# Designing a minibinder against a bacterial SDR family oxidoreductase

Target, an SDR family oxidoreductase: MCTYVHSGPSSEENGCDSGRDYRLTKGLATELAEYGVRVNAVAPGIIETPLTAPITGNPEWNRAYAERTALGRWAHADEMAGPIVFLASDASSYLTATVIHVDAGWTAIDGRYRPPVA

Starting binder: NRERRIVELLLEVAESIVYFAKDVLEAYKDKMSSKEVREKRELIKEYSEEIMSLGRKMENTGDKEEFRKYIRRFVSAMRALIATIAEILRLAQ

Computed backbone of the complex, before any changes:
């Protein structure tokens, strides 16, 4: 079982990060099925880590990022453990070629984003 | 070459997981003893080196049965790395 974690959230403008991860996962899952290997991915949203601390330490940036999620908050790193372990375990035996978004609804931008108006 | 593309993609996946493992370790190192941190860092290093070595072997073999053997070992090392991540997160509680 191969599981990978993409650093950072998907970009609406590019779709390529989402699309690339999806194509990579599907391609590997297809190629490795003959070896009995399942391939899935976890796509995390915004996670509090030492590497993101400069962003969370700025109140304006911290709030701006959190507001792009449906849950209105940053994830703790341990919130990725369950999905990763699940995908690596036999509990997910019929899952392959899938991407699980663990992103508090980040990719589902609806009504929560308001462009600036004069 | 199909096998070369598979290896290229597998190594990209592995790099992603290795980076995540290092990030998780650094994020939670203050929740663990110095001994635990050193042990996890060494495990991440050992699995990373094994993964890279297996990637090279898969690139260099022309034998399909050896390729199949190396893929299985590669996946096993990746699972061990994932288990290390999960253990760090449990210790950080």
């Amino acid at each position: 079982m191969c599981t990978y974690v993409h650093s950072g959230p998907s970009s609406e403008e590019n779709g390529c990060d989402s699309g690339r991860d999806y194509r990579l996962t599907k391609g590997l899952a297809t190629e490795l099925a003959e070896y009995g290997v399942r391939v899935n991915a976890v796509a995390p949203g915004i996670i509090e880590t030492p590497l993101t601390a400069p962003i969370t330490g700025n109140p304006e940036w911290n709030r701006a990022y959190a507001e792009r999620t449906a849950l209105g908050r940053w994830a703790h790193a341990d919130e990725m453990a369950g999905p990763i372990v699940f995908l690596a375990s036999d509990a997910s035996s019929y899952l392959t070629a899938t991407v699980i978004h663990v992103d508090a609804g980040w990719t589902a931008i609806d009504g929560r984003y308001r462009p600036p108006v004069a | 070459n199909r096998e070369r593309r598979i290896v290229e993609l597998l190594l990209e996946v592995a790099e992603s997981i290795v980076y995540f493992a290092k990030d998780v370790l650094e994020a939670y190192k203050d929740k663990m003893s110095s001994k635990e941190v050193r042990e996890k860092r060494e495990l991440i290093k050992e699995y990373s080196e094994e993964i890279m070595s297996l990637g090279r072997k898969m690139e260099n073999t022309g034998d399909k049965e050896e390729f199949r053997k190396y893929i299985r070992r590669f996946v096993s090392a990746m699972r061990a790395l994932i288990a290390t991540i999960a253990e760090i997160l449990r210790l950080a509680q």

All structures and binding outcomes here are computed predictions, not measurements.

## Mutant 1

What happens when the binder changes Arg2 to Tyr, Ile71 to Phe, Met78 to His and Ile82 to Lys?

Result: The mutant ranks far worse than the starting design and is dropped. Originally, Arg2 forms salt bridges with target Glu31 and Glu34, Ile71 rests on target Tyr35, Met78 grazes target Thr3, and Ile82 lies against target Ile84 and Ala88. The mutant cannot be placed reliably on the target. A charged lysine facing a nonpolar patch is a plausible cause, but no change is tested alone.

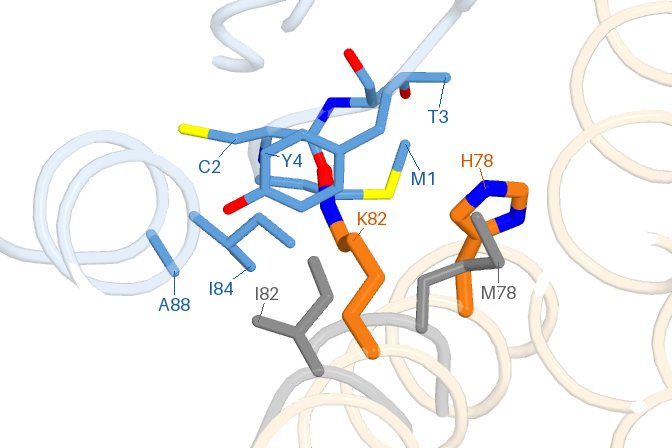
Ile82 to Lys and Met78 to His near target Thr3, Ile84 and Ala88, with old side chains gray, new ones orange and target residues blue. Throughout, dashed lines are the polar contacts of just the one model drawn; a bond that most other predictions lack is treated as absent in the text.

## Mutant 2

What does changing Glu12 to Asp in the binder's first helix do?

Result: Predicted binding is about the same, and the starting design stays. Aspartate keeps the charge but is one carbon shorter, and the salt bridge to target Arg20 disappears. Binder Arg79 meanwhile meets target Met1, so the bridge may be unimportant or its loss offset.

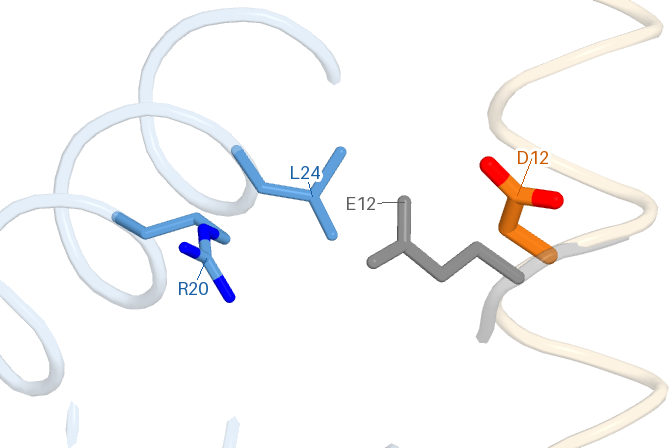
Glu12 to Asp, with target Arg20 and Leu24.

## Mutant 3

How does the binder fare with Arg2 to Lys, Leu10 to Gln, Asp23 to Phe and Val75 to Ile?

Result: These changes are predicted to impair binding severely and are discarded. Beforehand, Arg2 pairs with target Glu31 and Glu34, Leu10 covers target Leu28 and Leu32, Val75 meets target Met1 and Val37, and Asp23 has no stable partner. Polar glutamine may suit the target leucines poorly, but the new complex is too uncertain to show this.

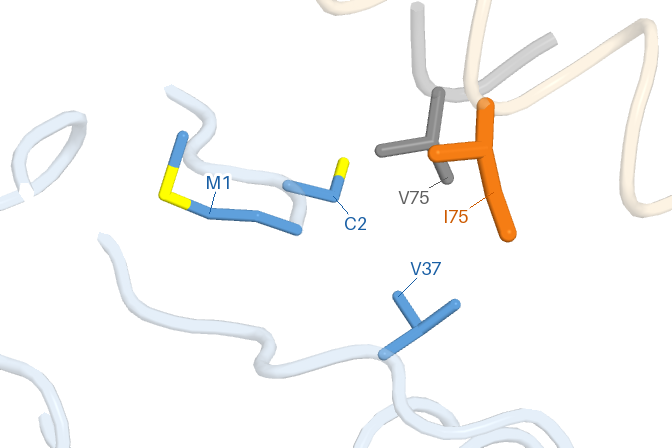
Val75 to Ile beside target Met1, Cys2 and Val37.

## Mutant 4

What follows from changing binder Leu9 to Gln, Leu10 to Ala, Val75 to Tyr and Ala86 to Gly?

Result: The combination ranks worse, so the starting design stays. Gln9 preserves contact with target Leu24 and Leu28. Tyr75 keeps target Val37 and trades Met1 for Cys2 and Leu32, while binder Arg72 gains a hydrogen bond to the backbone of target Tyr35. However, Ala10 loses target Leu32 and only skims Leu28, and Gly86 gives up a faint touch on target Val85. Lost nonpolar packing and glycine's tendency to loosen helices could both contribute.

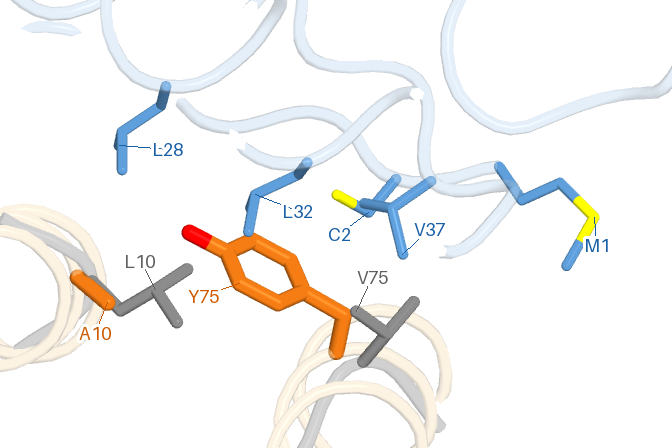
Val75 to Tyr and Leu10 to Ala among target Cys2, Leu28, Leu32 and Val37.

## Mutant 5

What is the effect of Val13 to Ala in the binder's first helix?

Result: The ranking hardly moves, and the change is not kept. Valine sits against target Tyr4, whereas alanine only brushes target Leu24 and Leu28. Binder Ile82 also loses target Ile84. New contacts from binder Leu9 to target Gly27 and binder Glu12 to target Leu24 may compensate.

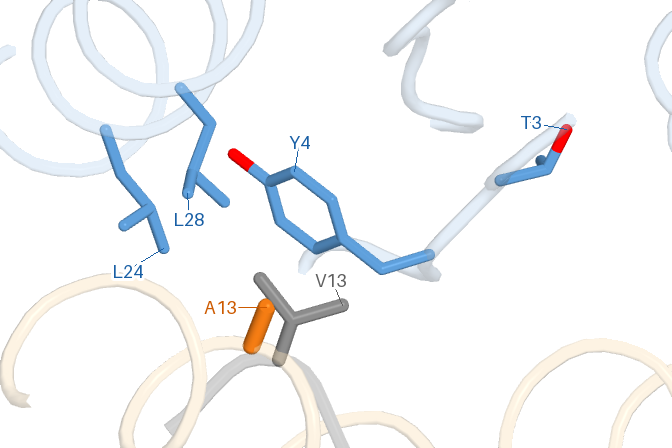
Val13 to Ala, with target Tyr4, Leu24 and Leu28.

## Mutant 6

How does Leu9 to Arg, in the same helix, affect the binder?

Result: This change is predicted to boost binding, giving a new best design so far. Like leucine, arginine lies against target Leu24 and Leu28, but it adds a salt bridge to target Glu31. Its hydrocarbon stem and charged tip seem suited to a nonpolar patch with an acidic edge. Binder Ile6 also gains contact with target Leu32, and binder Arg90 with target Ala81.

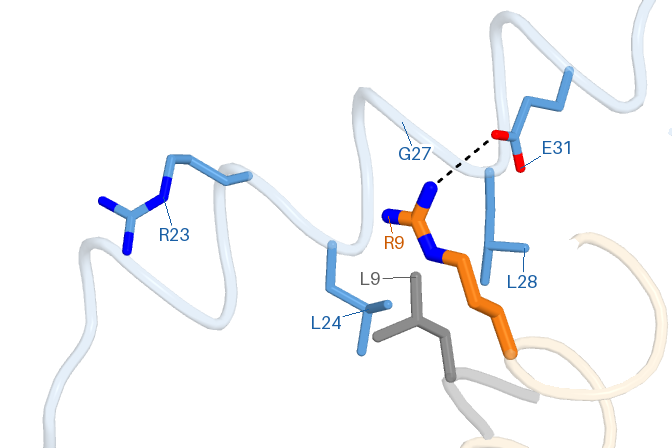
Leu9 to Arg beside target Leu24, Leu28 and Glu31.

## Mutant 7

What does Ile82 to Val do in the binder's third helix?

Result: It ranks about level with the best design so far, and Ile82 stays. The smaller valine still reaches target Ile84 and also meets target Tyr4, suggesting that this site accepts more than one nonpolar shape.

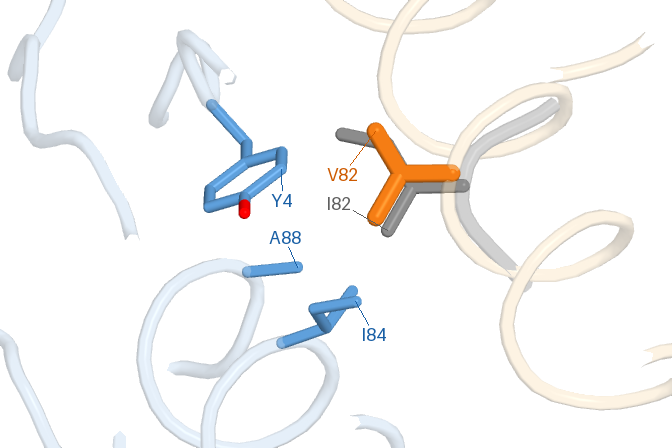
Ile82 to Val near target Tyr4, Ile84 and Ala88.

## Mutant 8

What happens with binder Arg2 to Glu, Ile6 to Gln, Val13 to Ile and Ile17 to Thr?

Result: Predicted binding is essentially unchanged, and none is kept. Position 2 loses its salt bridge to target Glu34 and puts a negative charge near target Glu31. Gln6 retains target Glu31 but loses Leu32, and Thr17 loosens the contact with target Tyr4. In return, Ile13 meets target Tyr4 and Leu28 instead of Leu24, and binder Ser16 hydrogen-bonds to the backbone of target Val5. Gains and losses may cancel.

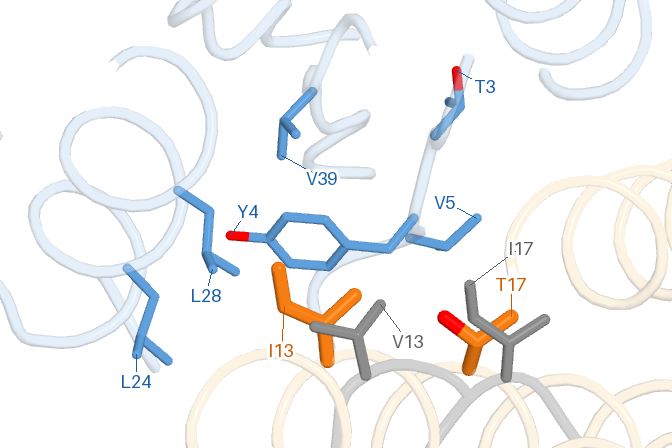
Val13 to Ile and Ile17 to Thr, with target Tyr4, Val5, Leu24 and Leu28.

## Mutant 9

How does the binder respond to Ala86 to Trp in its third helix?

Result: Tryptophan is predicted to diminish binding, so alanine stays. Alanine fits against target Ala81, while the large ring reaches target Met80 and Ile84. Binder Ile6, Tyr28 and Leu89 lose their respective contacts with target Leu32, Ala77 and Ala81. Such scattered losses suggest that the added bulk shifts the whole binder.

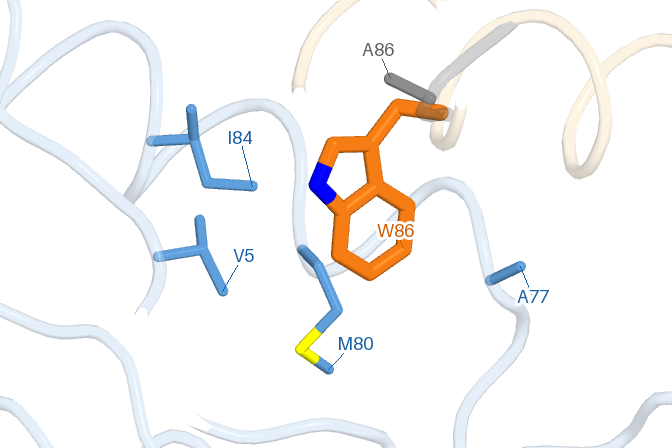
Ala86 to Trp near target Met80 and Ile84, with the old binder overlaid on the new pose.

## Mutant 10

What comes of changing Phe20 to Trp in the binder's first helix?

Result: The mutant ranks better and becomes the best design so far. Phe20 has no lasting target contact at this stage, whereas tryptophan reaches target Ile84. Binder Ile85 and Ala86 also settle against that residue, although binder Tyr28 loses target Thr49. Fuller nonpolar packing around target Ile84 may explain the gain in this sequence context.

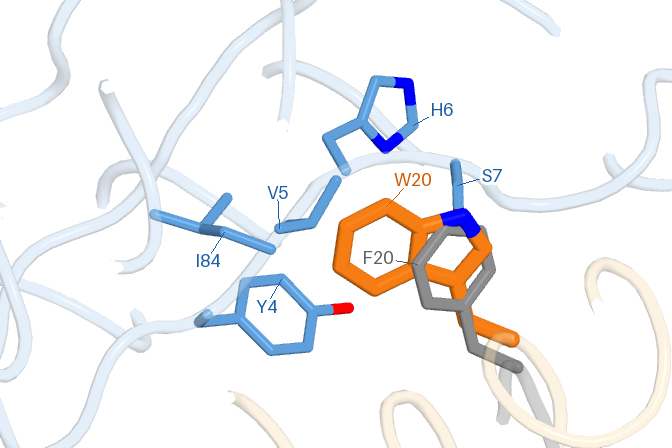
Phe20 to Trp, with target Tyr4, Val5 and Ile84.

## Mutant 11

What does Tyr28 to Leu do in the binder's first helix?

Result: Leucine is predicted to impair binding and is not adopted. Tyrosine hydrogen-bonds to the backbone of target Glu48 and rests on target Pro50 and Ala77. Leucine merely grazes Ala77, and binder Ala86 loses target Ala81. The site probably benefits from both the ring's reach and its hydroxyl group.

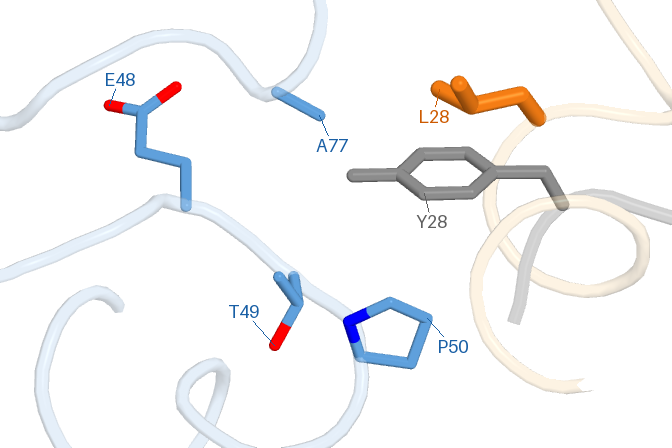
Tyr28 to Leu beside target Glu48, Pro50 and Ala77.

## Mutant 12

How does the binder fare with Ile17 to Asn, Asp63 to Ser, Arg72 to His and Ile82 to Met?

Result: Together they are predicted to improve binding, and all are carried forward. His72 hydrogen-bonds to the backbone of target Tyr35, where Arg72 has no stable contact. Asn17 touches target Tyr4 more lightly than isoleucine, Met82 keeps target Ile84 but loses Ala88, and loop position 63 remains without a partner. Binder Ile85 and Ala86 lose target Ile84. The new hydrogen bond may help, but no single change can take the credit.

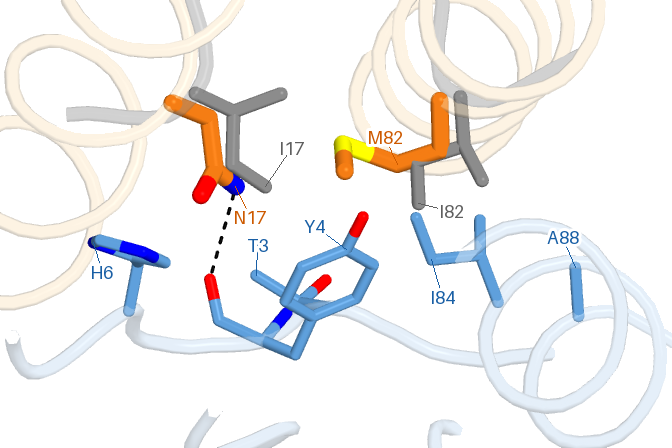
Ile82 to Met and Ile17 to Asn near target Tyr4, Ile84 and Ala88.

## Mutant 13

What is the effect of Lys31 to Arg in the binder's first helix?

Result: The mutant ranks about the same, and lysine stays. Both side chains are positive and neither holds a target contact, which fits the neutral outcome.

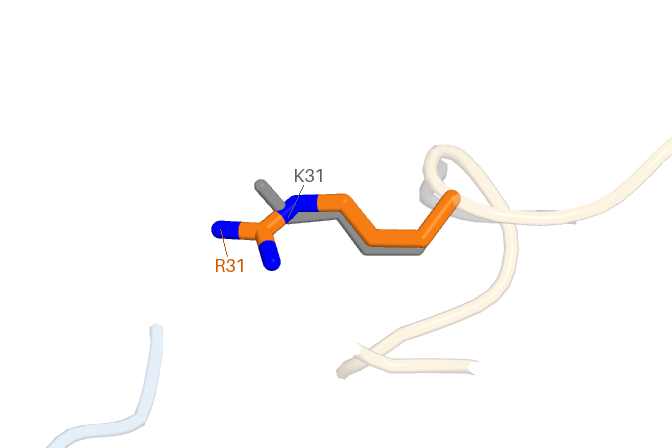
Lys31 to Arg, with no target residue close enough to draw.

## Mutant 14

What happens on changing Ser16 to Asp in the same binder helix?

Result: Predicted binding holds steady, and the change is set aside. Serine has no regular partner, while aspartate forms a salt bridge with target Arg20. The cost of drawing charged groups away from water may offset their attraction.

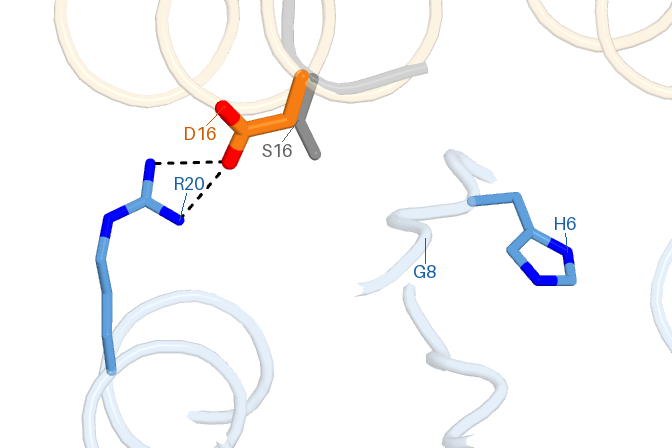
Ser16 to Asp, with target His6, Gly8 and Arg20.

## Mutant 15

What follows from binder Ile6 to Asn, Val13 to Gln, Arg68 to Gly and Met82 to Phe?

Result: This set is predicted to diminish binding and is dropped. Asn6 meets target Leu28 instead of Glu31 and Leu32, and Gln13 loosens the packing against target Tyr4 and Leu24. Gly68 loses arginine's hydrogen bond to the backbone of target Glu34 and most of its contact with Tyr35. Phe82 keeps target Ile84 and adds Val5. The losses seem to dominate, though their individual costs are unknown.

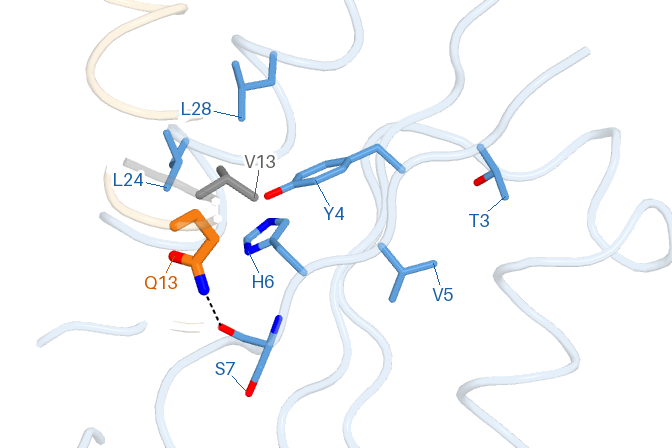
Val13 to Gln near target Tyr4, His6 and Leu24.

## Mutant 16

How does Leu89 to Phe in the third helix affect the binder?

Result: The two designs rank about equally, so leucine stays. Phenylalanine keeps target Ala77 and Met80 and exchanges Ala81 for Ile84, which binder Ala86 also reaches. Binder Arg68 and Arg79 lose their hydrogen bonds to the target backbone at Glu34 and Ala88, perhaps balancing the new packing.

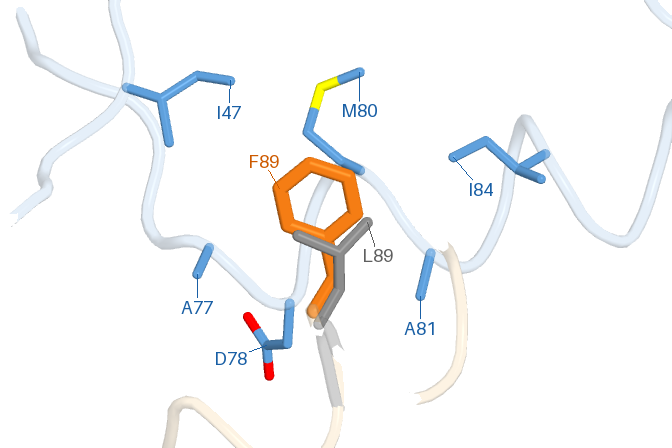
Leu89 to Phe among target Ala77, Met80, Ala81 and Ile84.

## Mutant 17

What does Gly62 to Ser do in a binder loop?

Result: It makes little difference to predicted binding and is not kept. Neither residue engages the target consistently. Binder Arg79 loses its contact with target Met1, apparently at little cost.

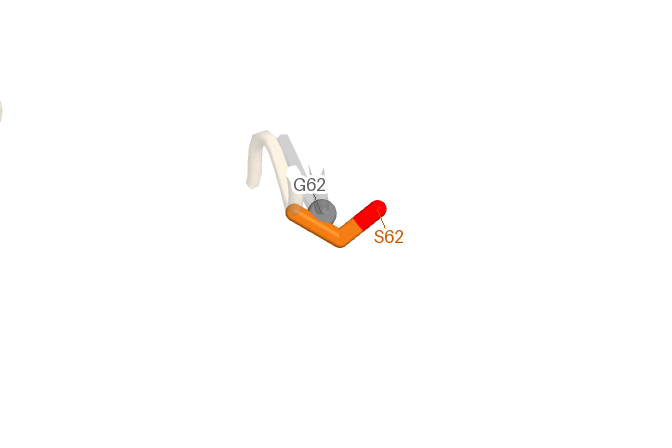
Gly62 to Ser, with no target residue near enough to show.

## Mutant 18

What comes of Met78 to Phe in the binder's third helix?

Result: The ranking is much the same, and methionine stays. The ring turns a glancing contact with target Thr3 into closer packing, but a small, partly polar threonine may offer it little reward.

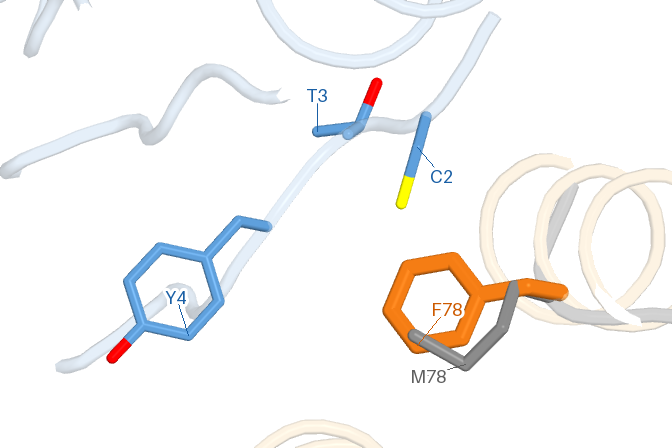
Met78 to Phe beside target Cys2, Thr3 and Tyr4.

## Mutant 19

What happens with Trp20 to Phe in the binder's first helix?

Result: Predicted binding is about unchanged, and tryptophan stays. Phenylalanine rests on target Val5 rather than Ile84. Since the opposite change ranks better in mutant 10, tryptophan's advantage probably depends on the surrounding sequence, which mutant 12 has since altered.

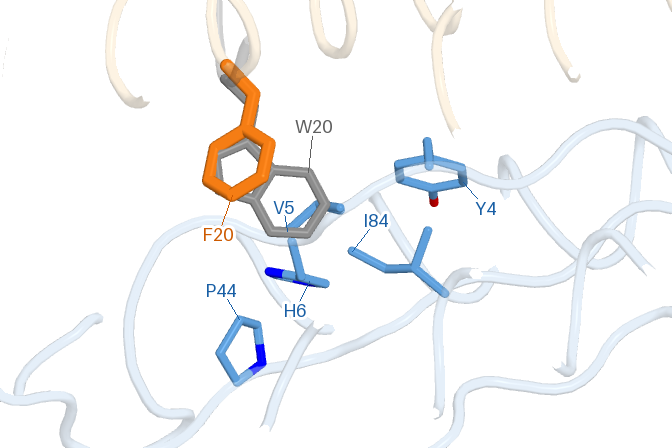
Trp20 to Phe, with target Tyr4, Val5 and Ile84.

## The overall best design

Mutant 12 is the overall best and ranks far better than the starting binder. It carries Leu9 to Arg, Ile17 to Asn, Phe20 to Trp, Asp63 to Ser, Arg72 to His and Ile82 to Met.

Final binder: NRERRIVERLLEVAESNVYWAKDVLEAYKDKMSSKEVREKRELIKEYSEEIMSLGRKMENTGSKEEFRKYIHRFVSAMRALMATIAEILRLAQ

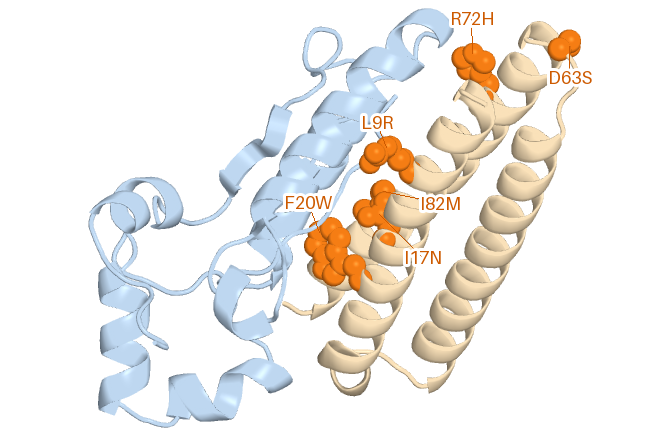
The final complex, with the target pale blue, the binder pale orange and side chains that differ from the start as orange spheres.

## What this target wants from a binder

Along the binder's first helix, the predictions favor hydrocarbon cover for target Leu24, Leu28 and Leu32, supplied by Ile6, Leu10 and the stem of Arg9. Arginine outranks leucine at position 9, although its salt bridge to target Glu31 does not persist in the final model. Position 20 accommodates an aromatic ring, and position 28 favors tyrosine, which combines packing with a hydrogen bond to the target backbone.

Along the third helix, the favored design surrounds target Tyr35 with Phe67, Arg68, Ile71 and His72, though none is tested alone. Facing the target stretch from Ala77 to Ile84, the predictions favor a medium nonpolar residue at binder position 82, alanine at 86, and leucine or phenylalanine at 89.

They disfavor tryptophan at binder position 86 and leucine at 28. Less certainly, because the changes come in groups, they argue against a small or polar residue at 10, lysine at 82, and glycine at 68 or 86. Salt bridges to target Arg20 bring little predicted benefit.